# Mutating a minibinder against a Nonomuraea RICIN domain-containing protein

The target is a RICIN domain-containing protein from Nonomuraea, possibly just one domain of it.

Target sequence: MLTATAPSASAAPAIPDSFTIRPKAATSLCVKAPAHPASGSGEANGSVVLLEFCGSSWMPTTKTWTANRVSGTTDLYRIRRQWTNLCLEIGGWANHDAATALTWTCHSGANQTWRLRWDGGGWWEFRNEASLRCLDVRVHRAWTSLNQWGCHGGGEQQWVLIAA

Starting minibinder: MEKKFEKIIEEFFKAYDKGDEKKMTELLFNSKIDPIDFMEFFSDNLTYLWSEYKNKKKLSLDQIEKRADIQEKAVDIYYKYVEEKKKK

Folding the sequences together gives this model.
Amino acid sequence: MLTATAPSASAAPAIPDSFTIRPKAATSLCVKAPAHPASGSGEANGSVVLLEFCGSSWMPTTKTWTANRVSGTTDLYRIRRQWTNLCLEIGGWANHDAATALTWTCHSGANQTWRLRWDGGGWWEFRNEASLRCLDVRVHRAWTSLNQWGCHGGGEQQWVLIAA
Amino acid sequence: MEKKFEKIIEEFFKAYDKGDEKKMTELLFNSKIDPIDFMEFFSDNLTYLWSEYKNKKKLSLDQIEKRADIQEKAVDIYYKYVEEKKKK
Repeated sequence: MLTATAPSASAAPAIPDSFTIRPKAATSLCVKAPAHPASGSGEANGSVVLLEFCGSSWMPTTKTWTANRVSGTTDLYRIRRQWTNLCLEIGGWANHDAATALTWTCHSGANQTWRLRWDGGGWWEFRNEASLRCLDVRVHRAWTSLNQWGCHGGGEQQWVLIAA
Repeated sequence: MEKKFEKIIEEFFKAYDKGDEKKMTELLFNSKIDPIDFMEFFSDNLTYLWSEYKNKKKLSLDQIEKRADIQEKAVDIYYKYVEEKKKK
């Protein structure tokens, strides 16, 4: 009855040094934290995270992220918008479904700490350590806001990281 | 760049307040601004622009909910128009 074991398809790939975050089912769309030019700084707290066409030329640096691993862990990260001190978080310490994902000045709080888990189906789950809910987008359309939702592994919560 | 959007977005908010979806569609697609450029600027700046339109430093809960509704409606209008154009 011994057969060859399944391939190690479940092994997580290396997280790129810098990357775009895309829905697995809609890889032409990128997670973006807008740099609001009318705010004067362009890097203001509270930028609502949303999907945008990856090929759009409008402020393309707003779609590039880095993952900074939490020391002493294998799978906890802060997700930083590249070239900024702004990190992906769930606003207002919210612990309910549909709470808005946004960027805010990076800190060590659990609401900016994400457990990244690679699934055998070829995608990353981003679980918020404060709420234990998952990074979610309800529909794969450009300009749709990201949120958190109870983790269920559906396409709304399936992310791929593409080196940028 | 910001100034070319300001007038059109003010009219868009007025149309939203009136429930005038036909006018919202007209402003999105029949201006001289590329609809994708409009949606990118609109989406990036909506919270700030909505608070300026309401003349408030901090939006009430109702106004925050309307901000979300406005974004959803703009997205729906964009995709409805694009879907209709694909059928030609």

Every structure and binding effect described here is a computed prediction, not a measurement.

## p.Tyr48Arg and p.Tyr79Phe

Q: Can I order p.Tyr48Arg with p.Tyr79Phe without worrying about losing binding?

A: No, binding is predicted to drop. In the starting binder, Tyr48 on helix 3 rests against target Ala38. Binder Tyr79 on helix 4 lies against target Arg141 and Trp143 and hydrogen-bonds to the backbone of Ala142 between them. Phenylalanine lacks the hydroxyl for that bond, but the mutant cannot be placed reliably, and neither mutation can be blamed alone.

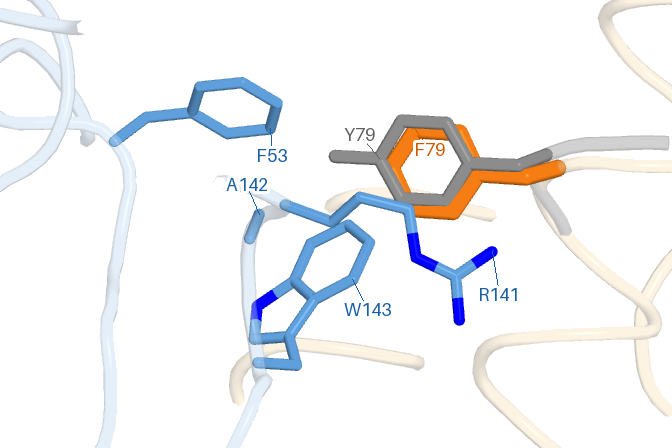
The p.Tyr79Phe site, with the old side chain gray, the new one orange, and target residues including Arg141, Ala142 and Trp143 blue. The close-ups each come from a single predicted structure, whose polar contacts are dashed; the text follows the consensus of the predictions, so the two can differ.

## p.Asp44Trp

Q: Does p.Asp44Trp leave binding unchanged?

A: No, predicted binding goes down. Binder Asp44 on helix 3 forms a salt bridge with target Lys32, hydrogen-bonds to target Trp58 and touches target Pro34. The mutant has no dependable modelled position, but a bulky, neutral ring probably cannot replace those polar interactions.

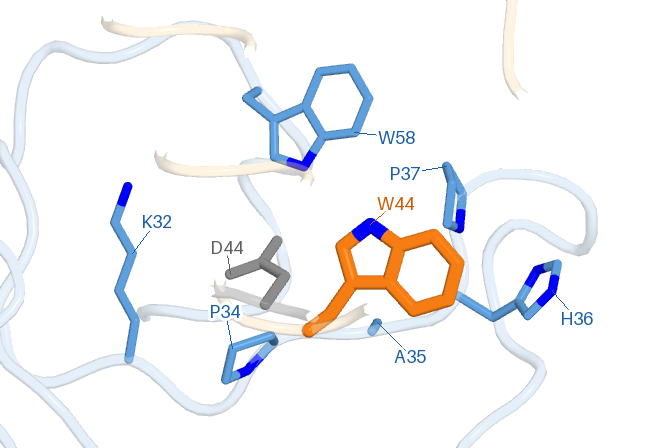
p.Asp44Trp beside target Lys32, Pro34 and Trp58.

## p.Asn45Ala

Q: What is the verdict on p.Asn45Ala: tighter, looser, or the same binding?

A: Looser, by prediction. Binder Asn45 on helix 3 leans on target Pro37, which the shorter alanine hardly reaches. The binder shifts, bringing its Phe41 against target Pro37 and its Thr47 against target Pro34 and Ser47. Meanwhile, binder Gln71 loses its hydrogen bond to the backbone of target Trp143, and the new contacts apparently do not compensate.

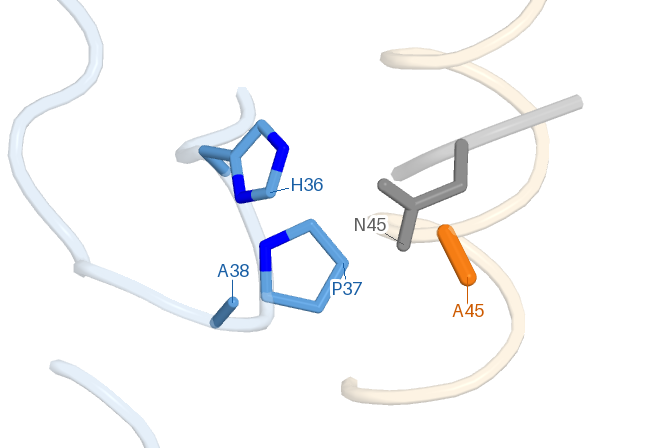
p.Asn45Ala beside target His36, Pro37 and Ala38.

## p.Asn45Asp

Q: Can I order p.Asn45Asp without risking binding?

A: No, binding is expected to fall. Aspartate is about the size of the asparagine that meets target Pro37, but adds a negative charge beside binder Asp44 and removes a hydrogen-bond donor. Either could matter, though the modelled complex is too uncertain to tell.

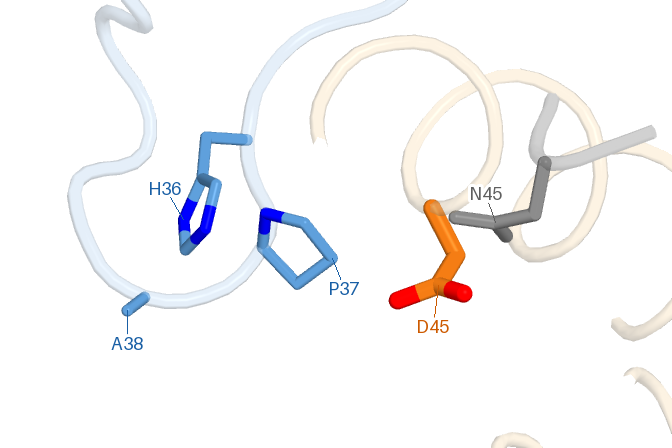
p.Asn45Asp near target His36, Pro37 and Ala38.

## p.Asp44Ser and p.Tyr78Phe

Q: Do p.Asp44Ser and p.Tyr78Phe together leave binding unchanged?

A: No, computed binding goes down. Serine gives up the charge that pairs with target Lys32. On helix 4, phenylalanine keeps the ring that binder Tyr78 sets against target Trp143 but drops its hydroxyl. The missing charge is a plausible cause, but no trustworthy arrangement emerges and the two effects cannot be separated.

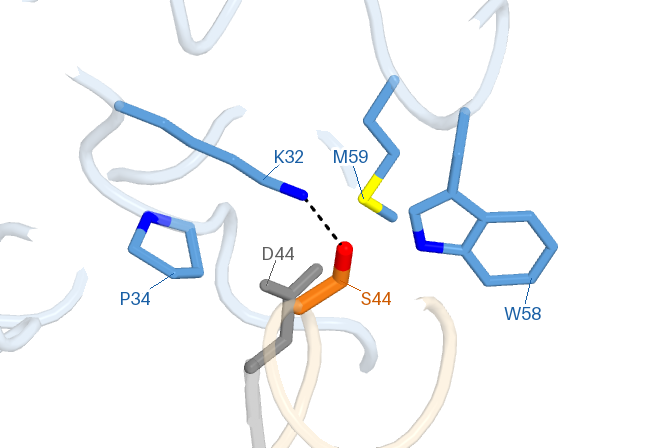
p.Asp44Ser with target Lys32, Pro34, Trp58 and Met59.

## p.Leu59Pro

Q: Is binding tighter, looser, or the same with p.Leu59Pro?

A: Tighter, in the prediction, so this mutant replaces the start as the running best. Neither residue at this binder loop position holds a steady target contact here. Elsewhere, binder Ala68 gains contact with target Thr100, while binder Glu40, Asp44 and Val75 ease off target Glu52, Pro34 and Arg141, respectively. Proline restricts the backbone and may change how the flanking helices sit, but the contacts alone do not explain the gain.

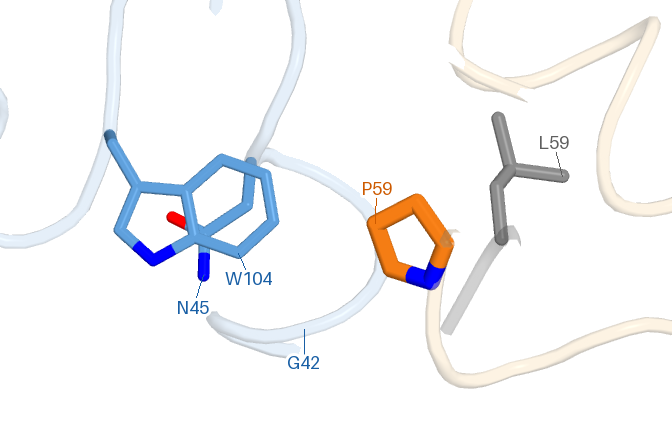
p.Leu59Pro near target Gly42, Asn45 and Trp104, with the old binder laid onto the new pose.

## p.Glu72Asp

Q: Can I order p.Glu72Asp without worrying about losing binding?

A: Yes, binding is predicted to improve. Binder Glu72 on helix 4 hydrogen-bonds to target Ser145. Aspartate keeps that bond and adds one to the same serine's backbone. Being a carbon shorter, it may hold the carboxylate at a better distance from this target loop. The mutation joins Pro59 in the running best.

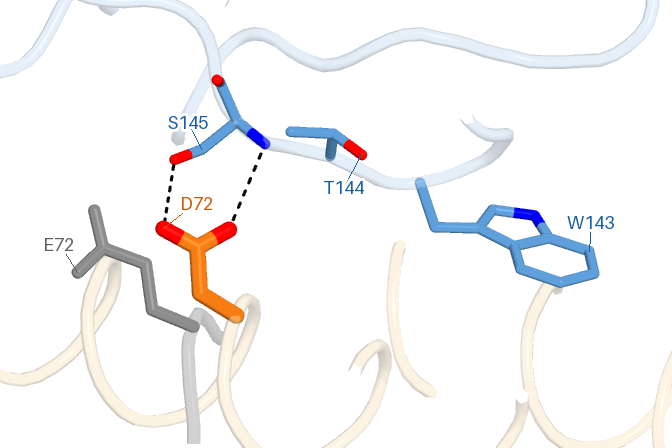
p.Glu72Asp beside target Trp143, Thr144 and Ser145.

## p.Pro59Ile and p.Tyr79Asp

Q: Does pairing p.Pro59Ile with p.Tyr79Asp leave binding unchanged?

A: No, modelled binding goes down. In the running best, Pro59 now touches target Trp104, and isoleucine keeps that contact while also reaching target Asn45. Binder Asp79 makes a salt bridge with target Arg141, but loses the tyrosine's contact with target Trp143 and its bond to the target's Ala142 backbone. Losing the aromatic ring, the loop's stiffness, or both may outweigh the additions.

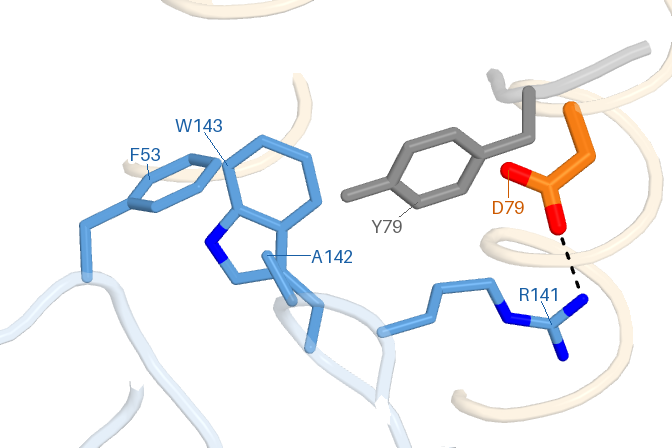
p.Tyr79Asp with target Phe53, Arg141, Ala142 and Trp143.

## p.Thr47Leu

Q: What is the verdict on p.Thr47Leu: tighter, looser, or the same?

A: Looser, as computed. Binder Thr47 on helix 3 sits against target His36 and Ser47, whereas leucine meets target His36 and Gly46. Binder Leu61 settles onto target Gly91 and Gly92, but binder Pro59 leaves target Trp104 and binder Arg67 loses its hydrogen bond to the target's Gly46 backbone. The larger side chain may nudge these neighbours out of place.

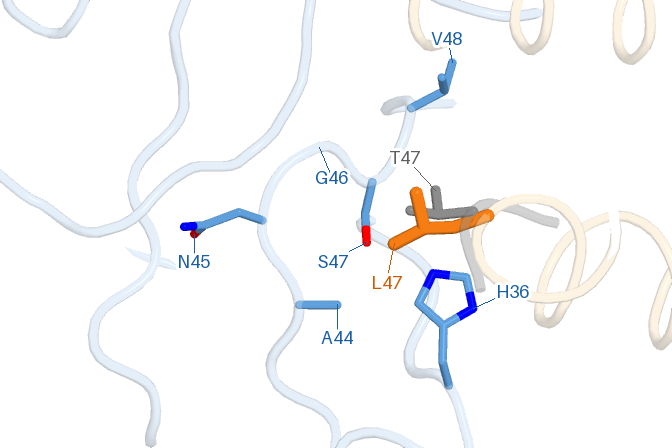
p.Thr47Leu near target His36, Gly46 and Ser47.

## p.Glu40His

Q: Can I order p.Glu40His without giving up binding?

A: Yes, predicted binding holds about steady. Binder Glu40 on helix 3 touches target Trp58 and Trp143 and hydrogen-bonds to target Ser56, but lies near the like charge of target Glu52. Histidine keeps the tryptophan contacts while shedding both the repulsion and the bond, which may roughly cancel. The running best stays as it is.

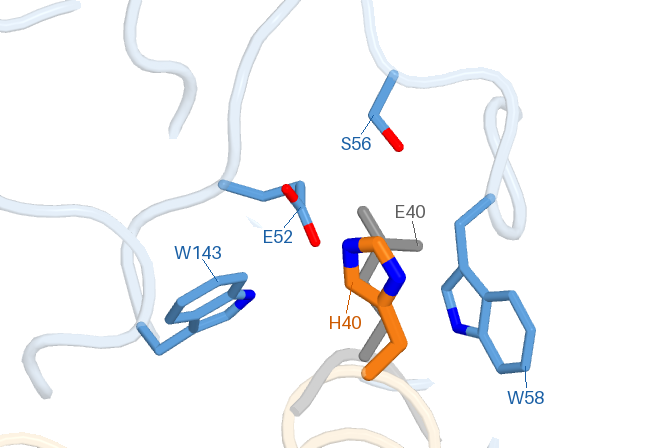
p.Glu40His among target Glu52, Ser56, Trp58 and Trp143.

## p.Glu40Ile and p.Tyr48His

Q: Do p.Glu40Ile and p.Tyr48His leave binding unchanged?

A: No, binding is predicted to decline. Isoleucine still meets target Trp58 and Trp143, without the bond to target Ser56. Binder His48 trades the tyrosine's contacts with target Ala38 and Ser39 for contact and a hydrogen bond with target His36. Binder Asp44 also loses its bond to target Trp58. Either mutation could be responsible.

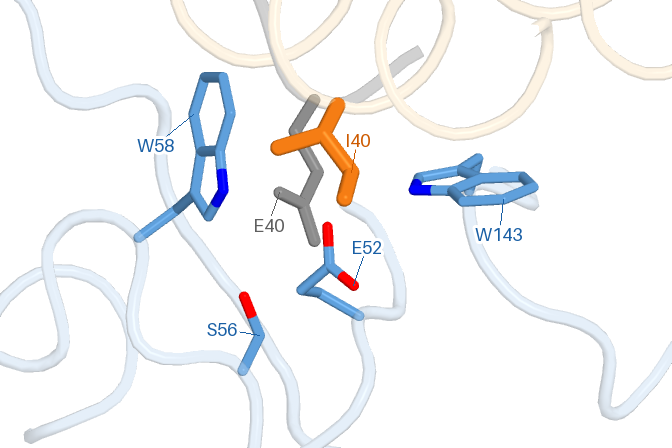
p.Glu40Ile among target Glu52, Ser56, Trp58 and Trp143.

## p.Glu40Asn

Q: Does p.Glu40Asn make binding tighter, looser, or the same?

A: About the same, by prediction, and it is not carried forward. Asparagine stays against target Trp58 and hydrogen-bonds to target Trp143 instead of Ser56. As with histidine, removing the charge near target Glu52 brings no clear gain by itself.

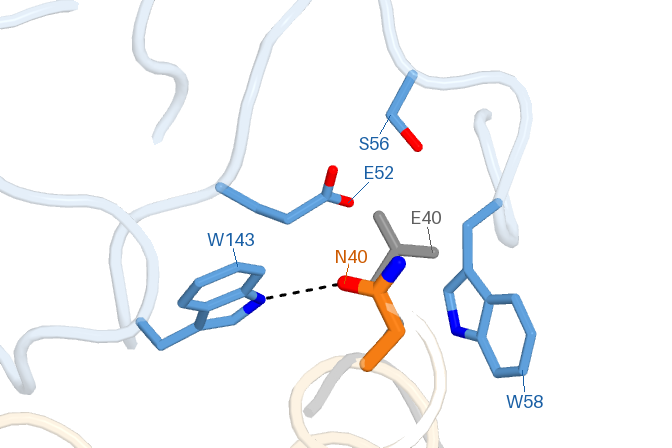
p.Glu40Asn with target Glu52, Ser56, Trp58 and Trp143.

## p.Leu61Asp

Q: Can I order p.Leu61Asp without worrying about losing binding?

A: No, binding is expected to weaken. Binder Leu61 on helix 4 only grazes target Gly91 and Gly92, and aspartate brushes just the latter. Binder Asn45 gains a hydrogen bond to target His36, so the contacts do not explain the loss. A charge with no partner may be unwelcome here.

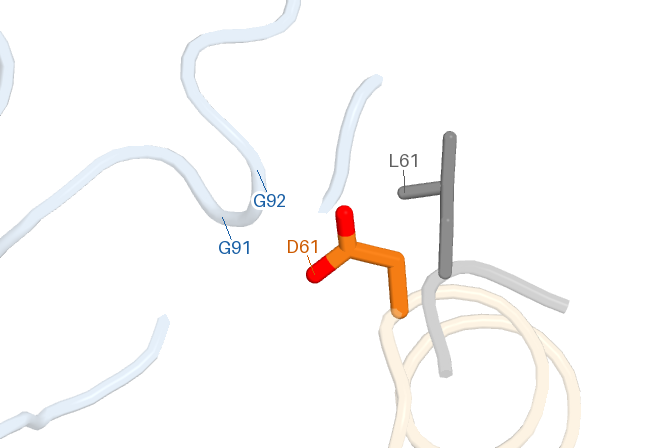
p.Leu61Asp beside target Gly91 and Gly92.

## p.Asp72Lys

Q: Does p.Asp72Lys leave binding unchanged?

A: Yes, computed binding is roughly unchanged. Binder Asp72 hydrogen-bonds to the side chain and backbone of target Ser145, while lysine finds no lasting partner. Binder Gln71 also loses contact with target Leu50. The contacts do not account for this tolerance, which cautions against crediting the earlier aspartate gain to hydrogen bonding alone. The running best keeps Asp72.

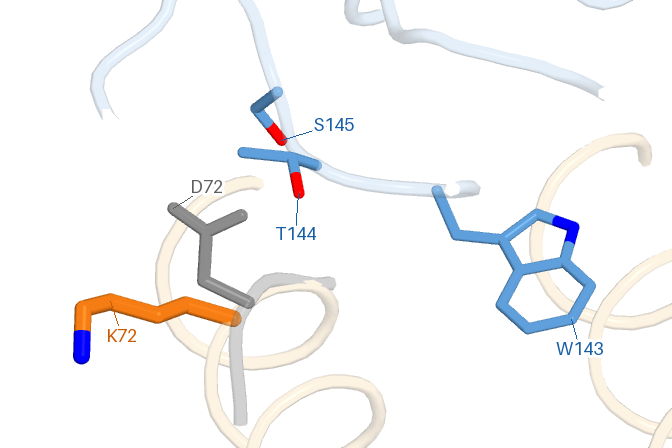
p.Asp72Lys near target Trp143, Thr144 and Ser145.

## p.Leu61Phe and p.Val75Phe

Q: What is the verdict on p.Leu61Phe with p.Val75Phe: tighter, looser, or the same?

A: Far looser, according to the prediction. Both mutations add bulk to binder helix 4, where Leu61 skims target Gly91 and Gly92 and Val75 fits against target Trp143. A rigid ring could crowd either site, but the mutant yields no reliable complex to show which.

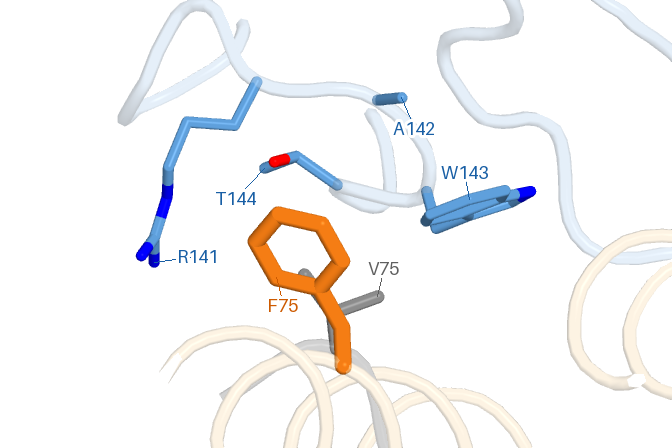
p.Val75Phe beside target Arg141, Ala142, Trp143 and Thr144.

## p.Glu40His and p.Arg67Ile

Q: Can I order p.Glu40His with p.Arg67Ile without risking binding?

A: Yes, binding is predicted to improve, and both mutations enter the running best. Binder His40 again lies against target Trp58 and Trp143. On helix 4, binder Ile67 exchanges arginine's hydrogen bond to the target's Gly46 backbone for a hydrophobic contact with target Val48. Binder Glu65 gains bonds to the side chain and backbone of target Thr100, while binder Ile36 leaves target Trp143.

Because p.Glu40His alone is about neutral in the same background, the gain probably comes from p.Arg67Ile, alone or in concert with it. A compact nonpolar side chain plausibly suits the target's valine better than a long, charged one.

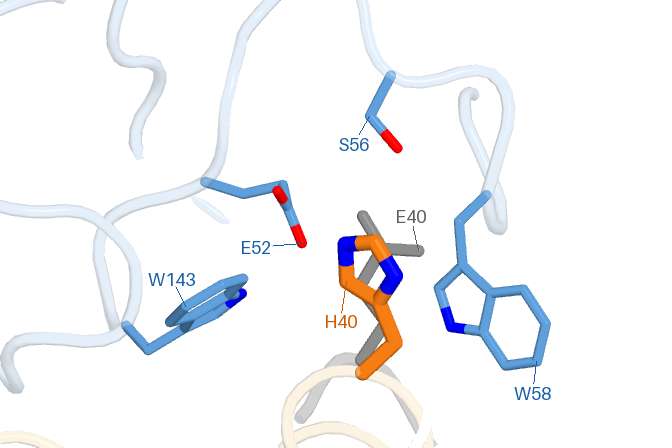
p.Glu40His with target Glu52, Ser56, Trp58 and Trp143.

## p.Ser43Ala and p.Thr47Leu

Q: Do p.Ser43Ala and p.Thr47Leu leave binding unchanged?

A: No, modelled binding goes down. Serine and alanine at binder position 43 on helix 3 both make only glancing contact with target Pro34, Leu50 and Trp143. Leucine keeps target His36 but loses threonine's contact and backbone hydrogen bond with target Gly46. Binder Asp44 and Pro59 part from target Trp58 and Trp104, respectively, although binder His40 bonds to that Trp58 and binder Ala68 reaches target Val48. Leucine is the likelier culprit, given its earlier result alone, but this pair does not isolate it.

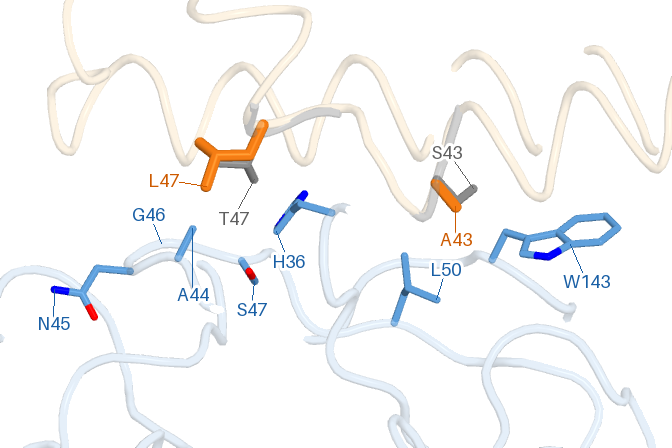
p.Thr47Leu and p.Ser43Ala near target His36, Gly46, Leu50 and Trp143.

## p.Asp44Thr

Q: Is binding tighter, looser, or the same with p.Asp44Thr?

A: Much looser, as predicted. Binder Asp44 pairs with target Lys32, touches and hydrogen-bonds to target Trp58, and shares a backbone-to-backbone bond with target His36. Threonine offers only a hydrogen bond to that lysine and contact with target Met59. Next door, binder Asn45 loses its hold on target His36 and Ala38. New links from binder His40 and Phe41 to target Trp58, and from binder Ser43 to target Lys32, seem a poor substitute for the carboxylate's network.

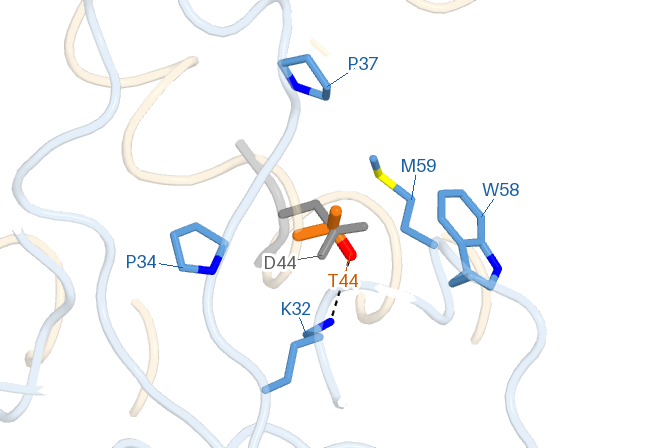
p.Asp44Thr beside target Lys32, Trp58 and Met59.

## The design with p.Glu40His, p.Leu59Pro, p.Arg67Ile and p.Glu72Asp

The overall best carries these four mutations. It is predicted to bind far better than the start, with a confidently modelled interface.

Final sequence: MEKKFEKIIEEFFKAYDKGDEKKMTELLFNSKIDPIDFMHFFSDNLTYLWSEYKNKKKPSLDQIEKIADIQDKAVDIYYKYVEEKKKK

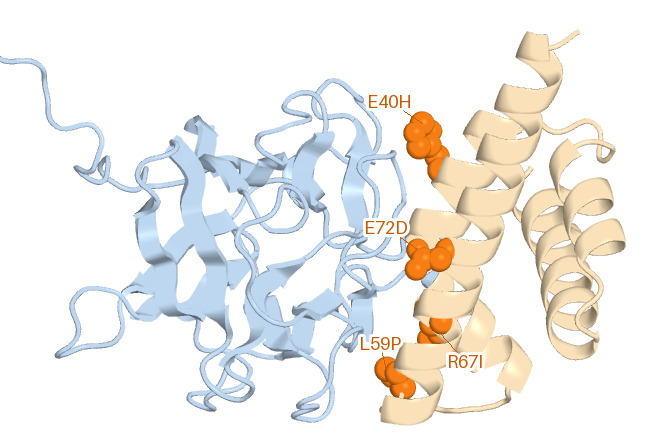
The whole final complex, with the target pale blue, the binder pale orange and side chains that differ from the start as orange spheres.

## What this target wants from a binder

On binder helix 3, the predictions favor aspartate at position 44, facing target Lys32 and Trp58; every mutant that replaces it fares worse. They also favor binder Asn45 and Thr47, neutral polar residues that bond to the target backbone at Ala38 and Gly46. Binder Tyr48 covers target His36, Ala38 and Ser39. Binder position 40 is more forgiving, accepting glutamate, histidine or asparagine.

Target Trp143 is surrounded by binder Met39, His40, Val75, Tyr78 and Tyr79, suggesting a preference for nonpolar and aromatic surfaces. Binder Gln71 bonds to its backbone, and binder Asp76 pairs with nearby target Arg141. The evidence for keeping the binder's tyrosines and Val75 is less direct, since they change only in double mutants.

Elsewhere on the binder, the predictions favor proline at loop position 59, isoleucine at 67 against target Val48 (tested alongside His40), and aspartate over glutamate at 72, although lysine does about as well there. They argue against alanine or aspartate at 45, leucine at 47, aspartate at 61, paired phenylalanines at 61 and 75, and losing the negative charge at 44.